Q: The target is a bacterial DnaD domain-containing protein: MFFSVEFICSVGIPLSEIAITELGEFCNTFGSELIIEAVNRAIDENAPKWRYIRSILVSWEKKRVKTINDVAALDSQFEISK

The starting antibody Fv, numbered sequentially along each chain: VH: DVQLQESGPSLVKPSQTLSLTCSVTGDPKKVKMLSWIRKFPGNRLEYMGFVTINGNPLYNPSLKSRISITRDTSKNQYYLDLNSVTTEDTATYYCANRSLEYWGQGTLVTVSA VL: DIVLTQSPATLSVTPGNSVSLSCRASQSVFYRLHWYQQKSHESPRLLIKYASIRESGIPSRFSGSGSGTDFTLSINSVETEDFGMYFCQQSFNFPLTFGGGTKLEIK

A: All structures and binding effects here are computed, not measured.

Q: Step 1 swaps L to F at position H:58 and F to A at L:30. These residues pack against target S10 and I68, respectively. What happens?

A: The variant comes out behind in the prediction, so the start remains the incumbent. No reliable pose emerges to explain why.

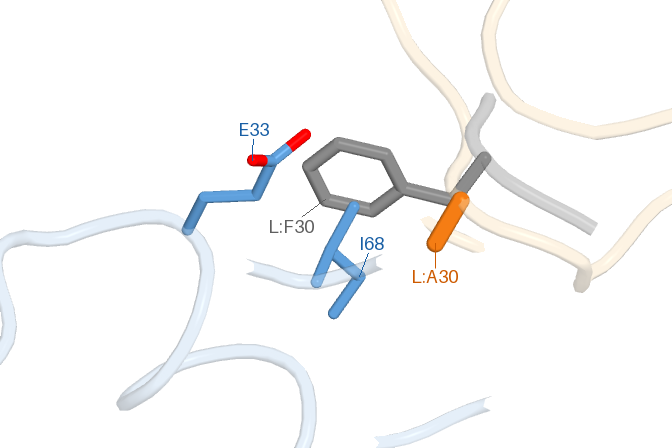
F to A at L:30 near target E33 and I68; close-ups show old side chains gray, new ones orange and target residues blue. Here and below, any dashes link polar atoms that lie close in one sampled model; the text counts only contacts that most of the models share.

Q: Step 2 swaps K to S at H:30, which has no steady contact, and M to Y at H:33, which rests on target I43.

A: Computed binding goes up, and both swaps stay. H:S30 makes no steady contact either, while H:Y33 still meets I43, perhaps covering that hydrophobic side chain better with its ring.

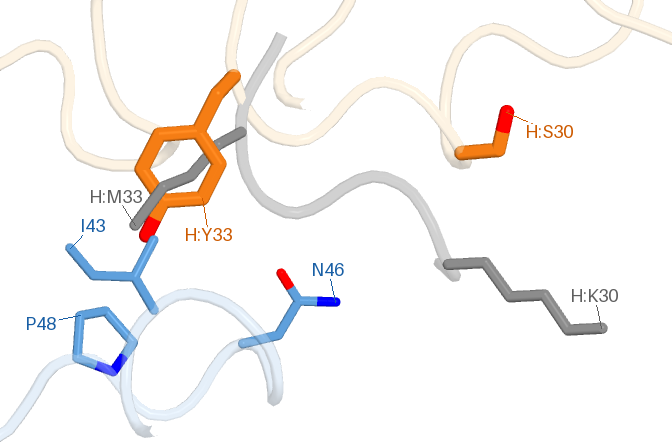
M to Y at H:33 and K to S at H:30, with target I43, N46 and P48.

Q: Step 3 swaps L to H at H:58, against target S10, and F to Y at L:92, which touches E33, I36 and E37 and hydrogen-bonds through its backbone to N40.

A: The modelled interface improves, giving a new incumbent. The pose shifts: H:H58 hydrogen-bonds to the backbone of S10, L:Y92 to E33, and H:Y33 to the backbone of V11. These bonds may outweigh some lost light-chain packing.

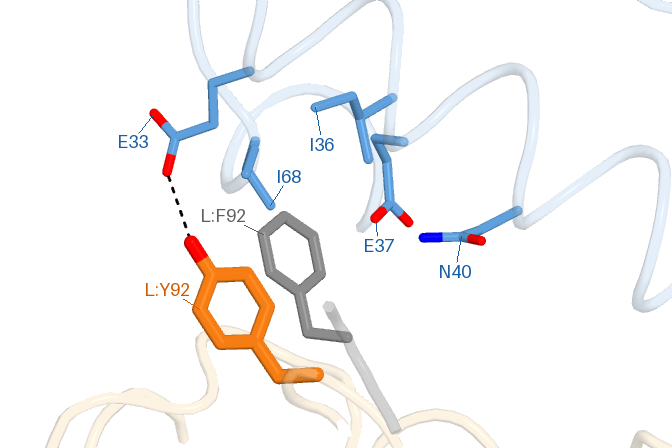
F to Y at L:92, with target E33, I36, E37, N40 and I68.

Q: Step 4 swaps K to D at H:29, P to T at H:57 and S to T at L:52. Only the last touches the target, grazing S76.

A: This is predicted to bind better, and all three carry forward. The backbone of H:D29 bonds to target N46, and H:I53 reaches P48. The loops may settle more favorably, but no swap earns individual credit.

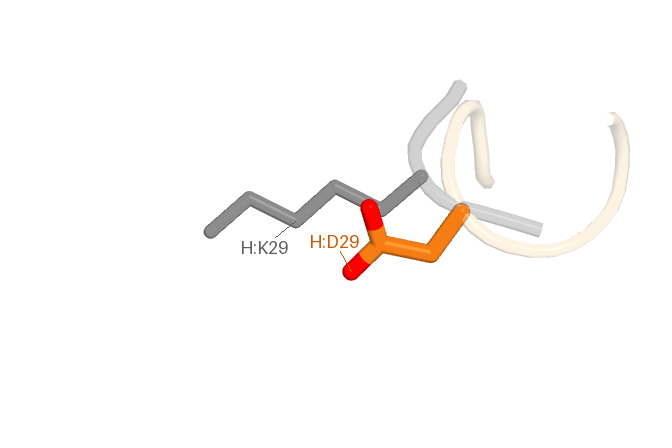
K to D at H:29, with no target residue close enough to draw.

Q: Step 5 swaps T to S at H:52, on target V11; F to G at L:30, on I68; and L to Y at L:96, without steady contact.

A: It comes out ahead in the prediction and becomes the incumbent. H:S52 keeps V11, L:G30 only brushes I68, and L:Y96 forms no lasting contact. The benefit may be indirect, since H:K32 gains a hydrogen bond to N46 and H:R98 one to the backbone of N40.

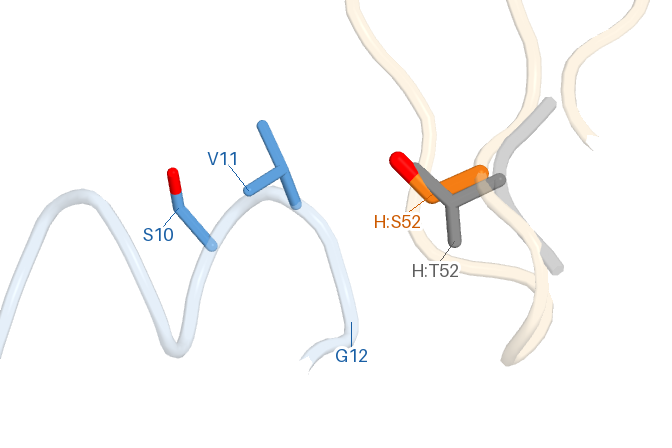
T to S at H:52, with target S10, V11 and G12.

Q: Step 6 swaps Y to T at L:31. The tyrosine hydrogen-bonds to target E37 and R41 and also packs against I68, V71 and A72.

A: The swap is expected to enhance affinity and is kept. Threonine retains the R41 bond and A72 packing, while L:R32 reaches N40, L:I53 moves from E79 to F78, and the L:R54 backbone bonds to E79. The smaller side chain probably lets its neighbors sit better.

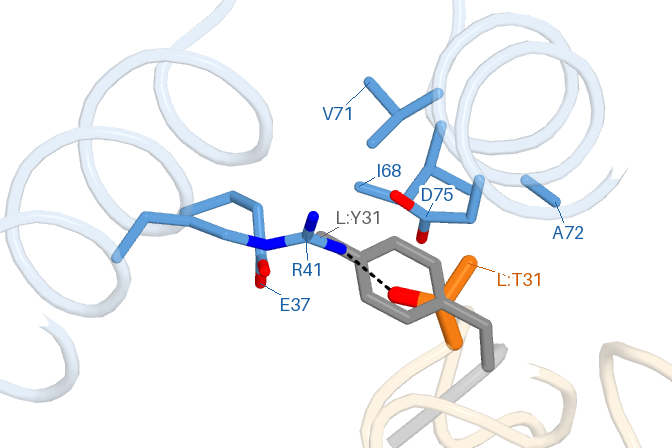
Y to T at L:31, with target E37, R41, I68, V71, A72 and D75.

Q: Step 7 swaps Y to D at H:33, R to P at H:98 and R to S at L:32. The tyrosine covers target V11, I43 and P48; both arginines touch N40 and salt-bridge to D44, and L:R32 also pairs with E37.

A: Computed binding goes down sharply, so the incumbent stands. The pose changes, with H:D33 bonding to target S32, H:P98 skimming M1 and F2, and L:S32 lacking steady contact. Losing both the ring and the positive charges plausibly undoes the original fit.

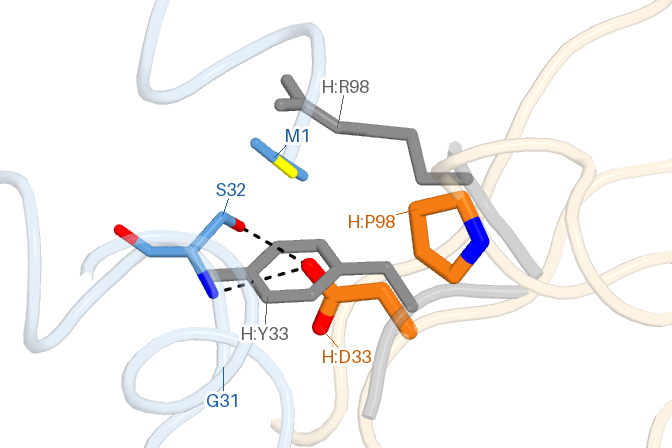
Y to D at H:33 and R to P at H:98, with target M1, G31 and S32 and the old binder laid onto the new pose.

Q: Step 8 swaps S to L at H:30, which grazes target N46, and Y to Q at L:50, which packs on R41 and hydrogen-bonds to D44.

A: Predicted binding is about level, and neither is adopted. Leucine also just grazes N46. Glutamine bonds to E37 instead, perhaps trading one acidic partner for a comparable one.

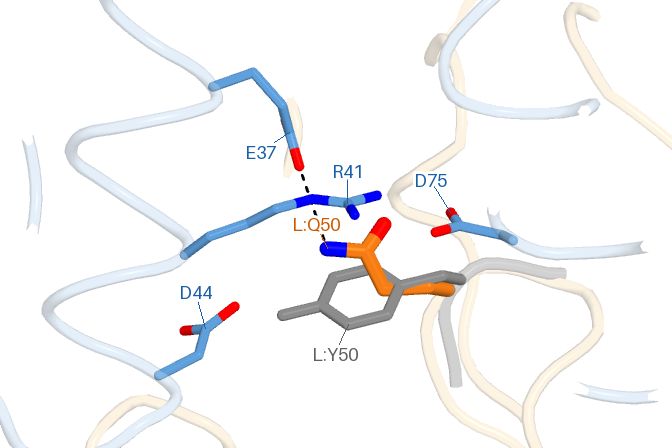
Y to Q at L:50, with target E37, R41, D44 and D75.

Q: Step 9 swaps I to W at H:53, against target G12; S to K at H:99, against D44; and R to Y at L:32, which bridges E37 and D44.

A: The design is predicted to bind far worse and is dropped. Its pose is uncertain, but tyrosine cannot replace those salt bridges, and the larger heavy-chain residues could crowd the interface.

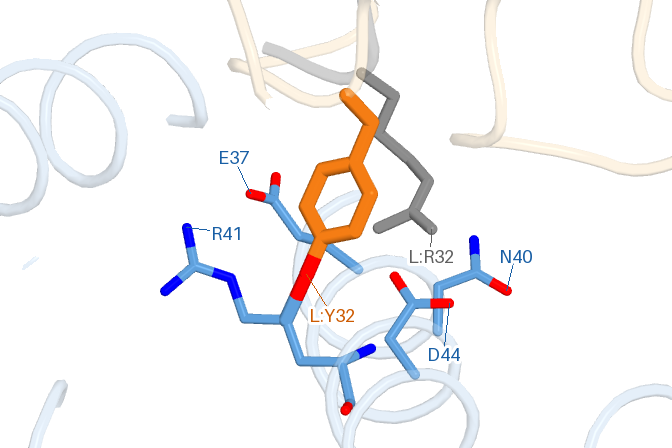
R to Y at L:32, with target E37, N40, R41 and D44.

Q: Step 10 swaps Y back to M at H:33, where the tyrosine covers target V11, I43 and P48 and bonds to the V11 backbone.

A: The modelled interface deteriorates, so tyrosine stays. Methionine keeps V11 and I43 but loses P48 and the hydrogen bond, and H:K32 and H:N56 lose bonds to the target backbone. This lone swap suggests that both ring and hydroxyl are useful.

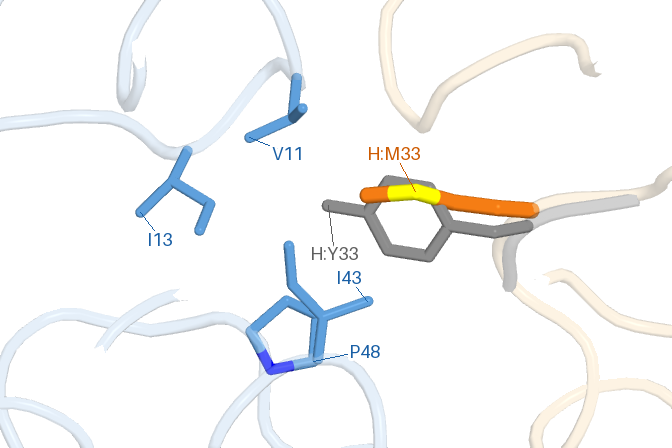
Y to M at H:33, with target V11, I13, I43 and P48.

Q: Step 11 swaps K to S at H:32, which holds target N46 and P48; S to R at H:52, on V11; and R to V at L:32, the partner of E37 and D44.

A: It falls far behind in the prediction and is discarded. With no dependable pose, lost salt bridges, a shortened H:32 and a bulky charge beside V11 all remain possible causes.

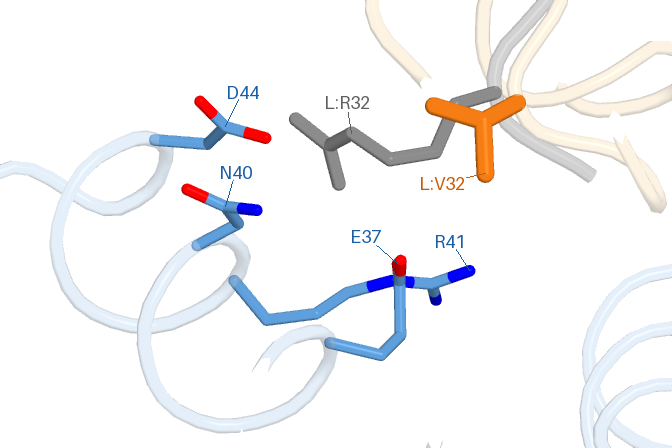
R to V at L:32, with target E37, N40, R41 and D44 and the variant laid onto the earlier pose.

Q: Step 12 swaps N to H at H:54, against target G12, and I to L at L:53, against D75 and F78.

A: The pair is expected to reduce affinity and is not kept. Histidine still meets G12, but H:S52 and H:I53 lose their packing. Leucine trades F78 for E79, probably a poorer partner for a hydrophobic side chain.

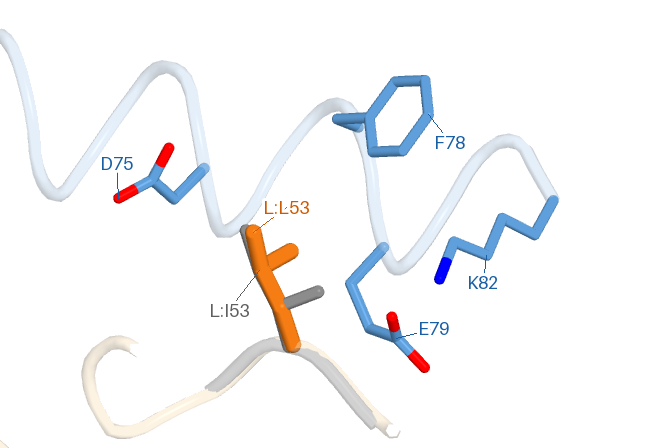
I to L at L:53, with target D75, F78, E79 and K82.

Q: Step 13 swaps D to L at H:29, backbone-bonded to target N46; R to K at H:98, contacting N40, I43 and D44; and T to N at L:31, contacting R41 and A72.

A: Computed binding drops steeply, leaving the incumbent in place. No trustworthy pose results. Lysine keeps the charge but may not reproduce arginine's hydrogen bonding, though either other swap could be responsible.

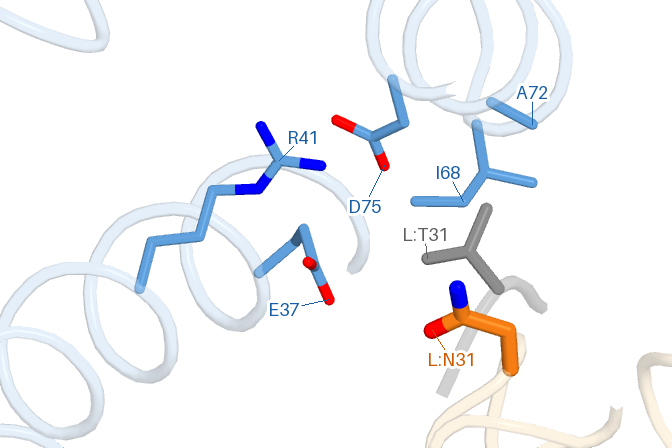
T to N at L:31, with target E37, R41, I68, A72 and D75.

Q: Step 14 swaps I to L at H:53, on target G12; R to L at L:32, between E37 and D44; and I to V at L:53, on D75 and F78.

A: This is predicted to bind much worse and is set aside, with its pose unresolved. The isoleucine swaps are conservative, making the lost arginine the likeliest cause.

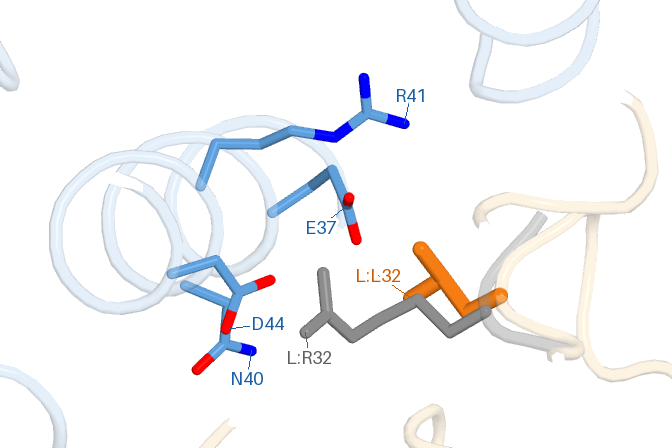
R to L at L:32, with target E37, N40, R41 and D44 and the variant laid onto the earlier pose.

Q: Step 15 swaps N to D at H:56, which bonds to the backbone of target C9 and S10, and R to Y at L:54, which salt-bridges to E79 and bonds through its backbone to E79 and K82.

A: The modelled interface deteriorates, and the incumbent holds. Aspartate hardly reaches C9 and S10, probably because it cannot donate hydrogen bonds to backbone carbonyls. Tyrosine merely packs against E79.

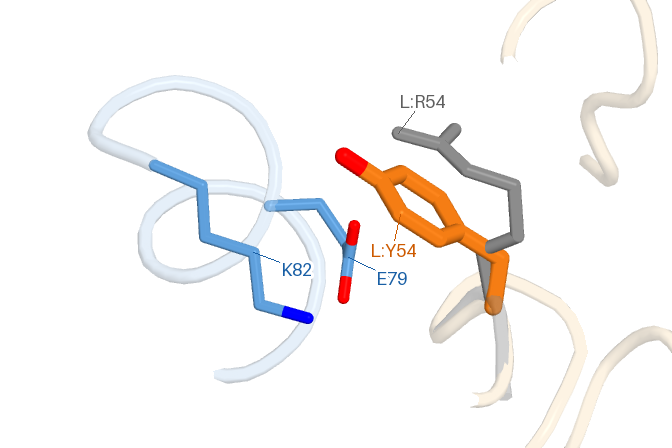
R to Y at L:54, with target E79 and K82.

Q: Step 16 swaps S to A at H:52, on target V11, and H to F at H:58, which packs on S10 and bonds to its backbone.

A: Computed binding is essentially unchanged, and the incumbent stays. Alanine keeps V11, while phenylalanine covers S10 and V11, perhaps offsetting lost hydrogen bonds. Phenylalanine, also present in step 1, is therefore tolerated in this setting.

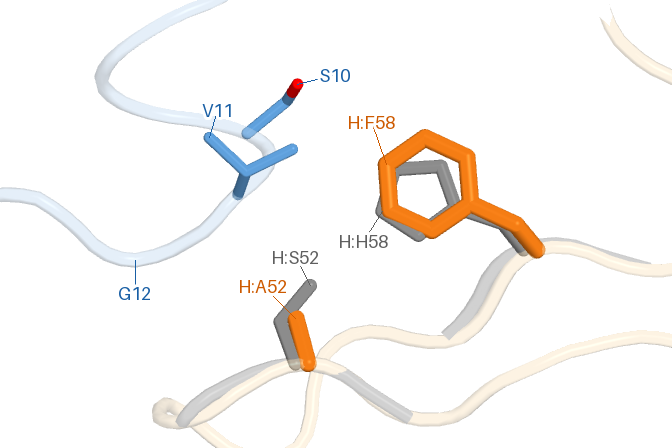
H to F at H:58 and S to A at H:52, with target S10, V11 and G12.

Q: Which design is best overall?

A: The one from step 6, carrying every swap from steps 2 through 6. It has a confidently modelled interface and is predicted to bind far better than the start: VH: DVQLQESGPSLVKPSQTLSLTCSVTGDPDSVKYLSWIRKFPGNRLEYMGFVSINGNTHYNPSLKSRISITRDTSKNQYYLDLNSVTTEDTATYYCANRSLEYWGQGTLVTVSA VL: DIVLTQSPATLSVTPGNSVSLSCRASQSVGTRLHWYQQKSHESPRLLIKYATIRESGIPSRFSGSGSGTDFTLSINSVETEDFGMYFCQQSYNFPYTFGGGTKLEIK

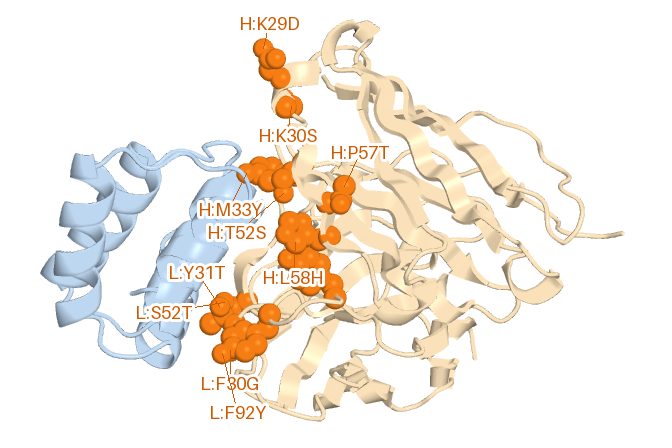
The final complex, target pale blue and binder pale orange, with side chains that differ from the start as orange spheres.

Q: What does this target want from a binder?

A: The predictions favor arginines at L:32 and H:98, facing the helix that bears target E37, N40 and D44. Every variant lacking either fares far worse, though always alongside other swaps. The best-isolated preferences are tyrosine over methionine at H:33, against V11, I43 and P48, and threonine over tyrosine at L:31, beside R41 and A72.

With less certainty, they favor a small residue at H:52, hydrogen-bond donors at H:32 and H:56, tyrosine at L:92 for E33, isoleucine at L:53 for F78, and arginine at L:54 for E79. H:30, L:50 and H:58 appear more forgiving. They argue against removing positive charge opposite the acidic residues or placing an acid beside the backbone of C9 and S10.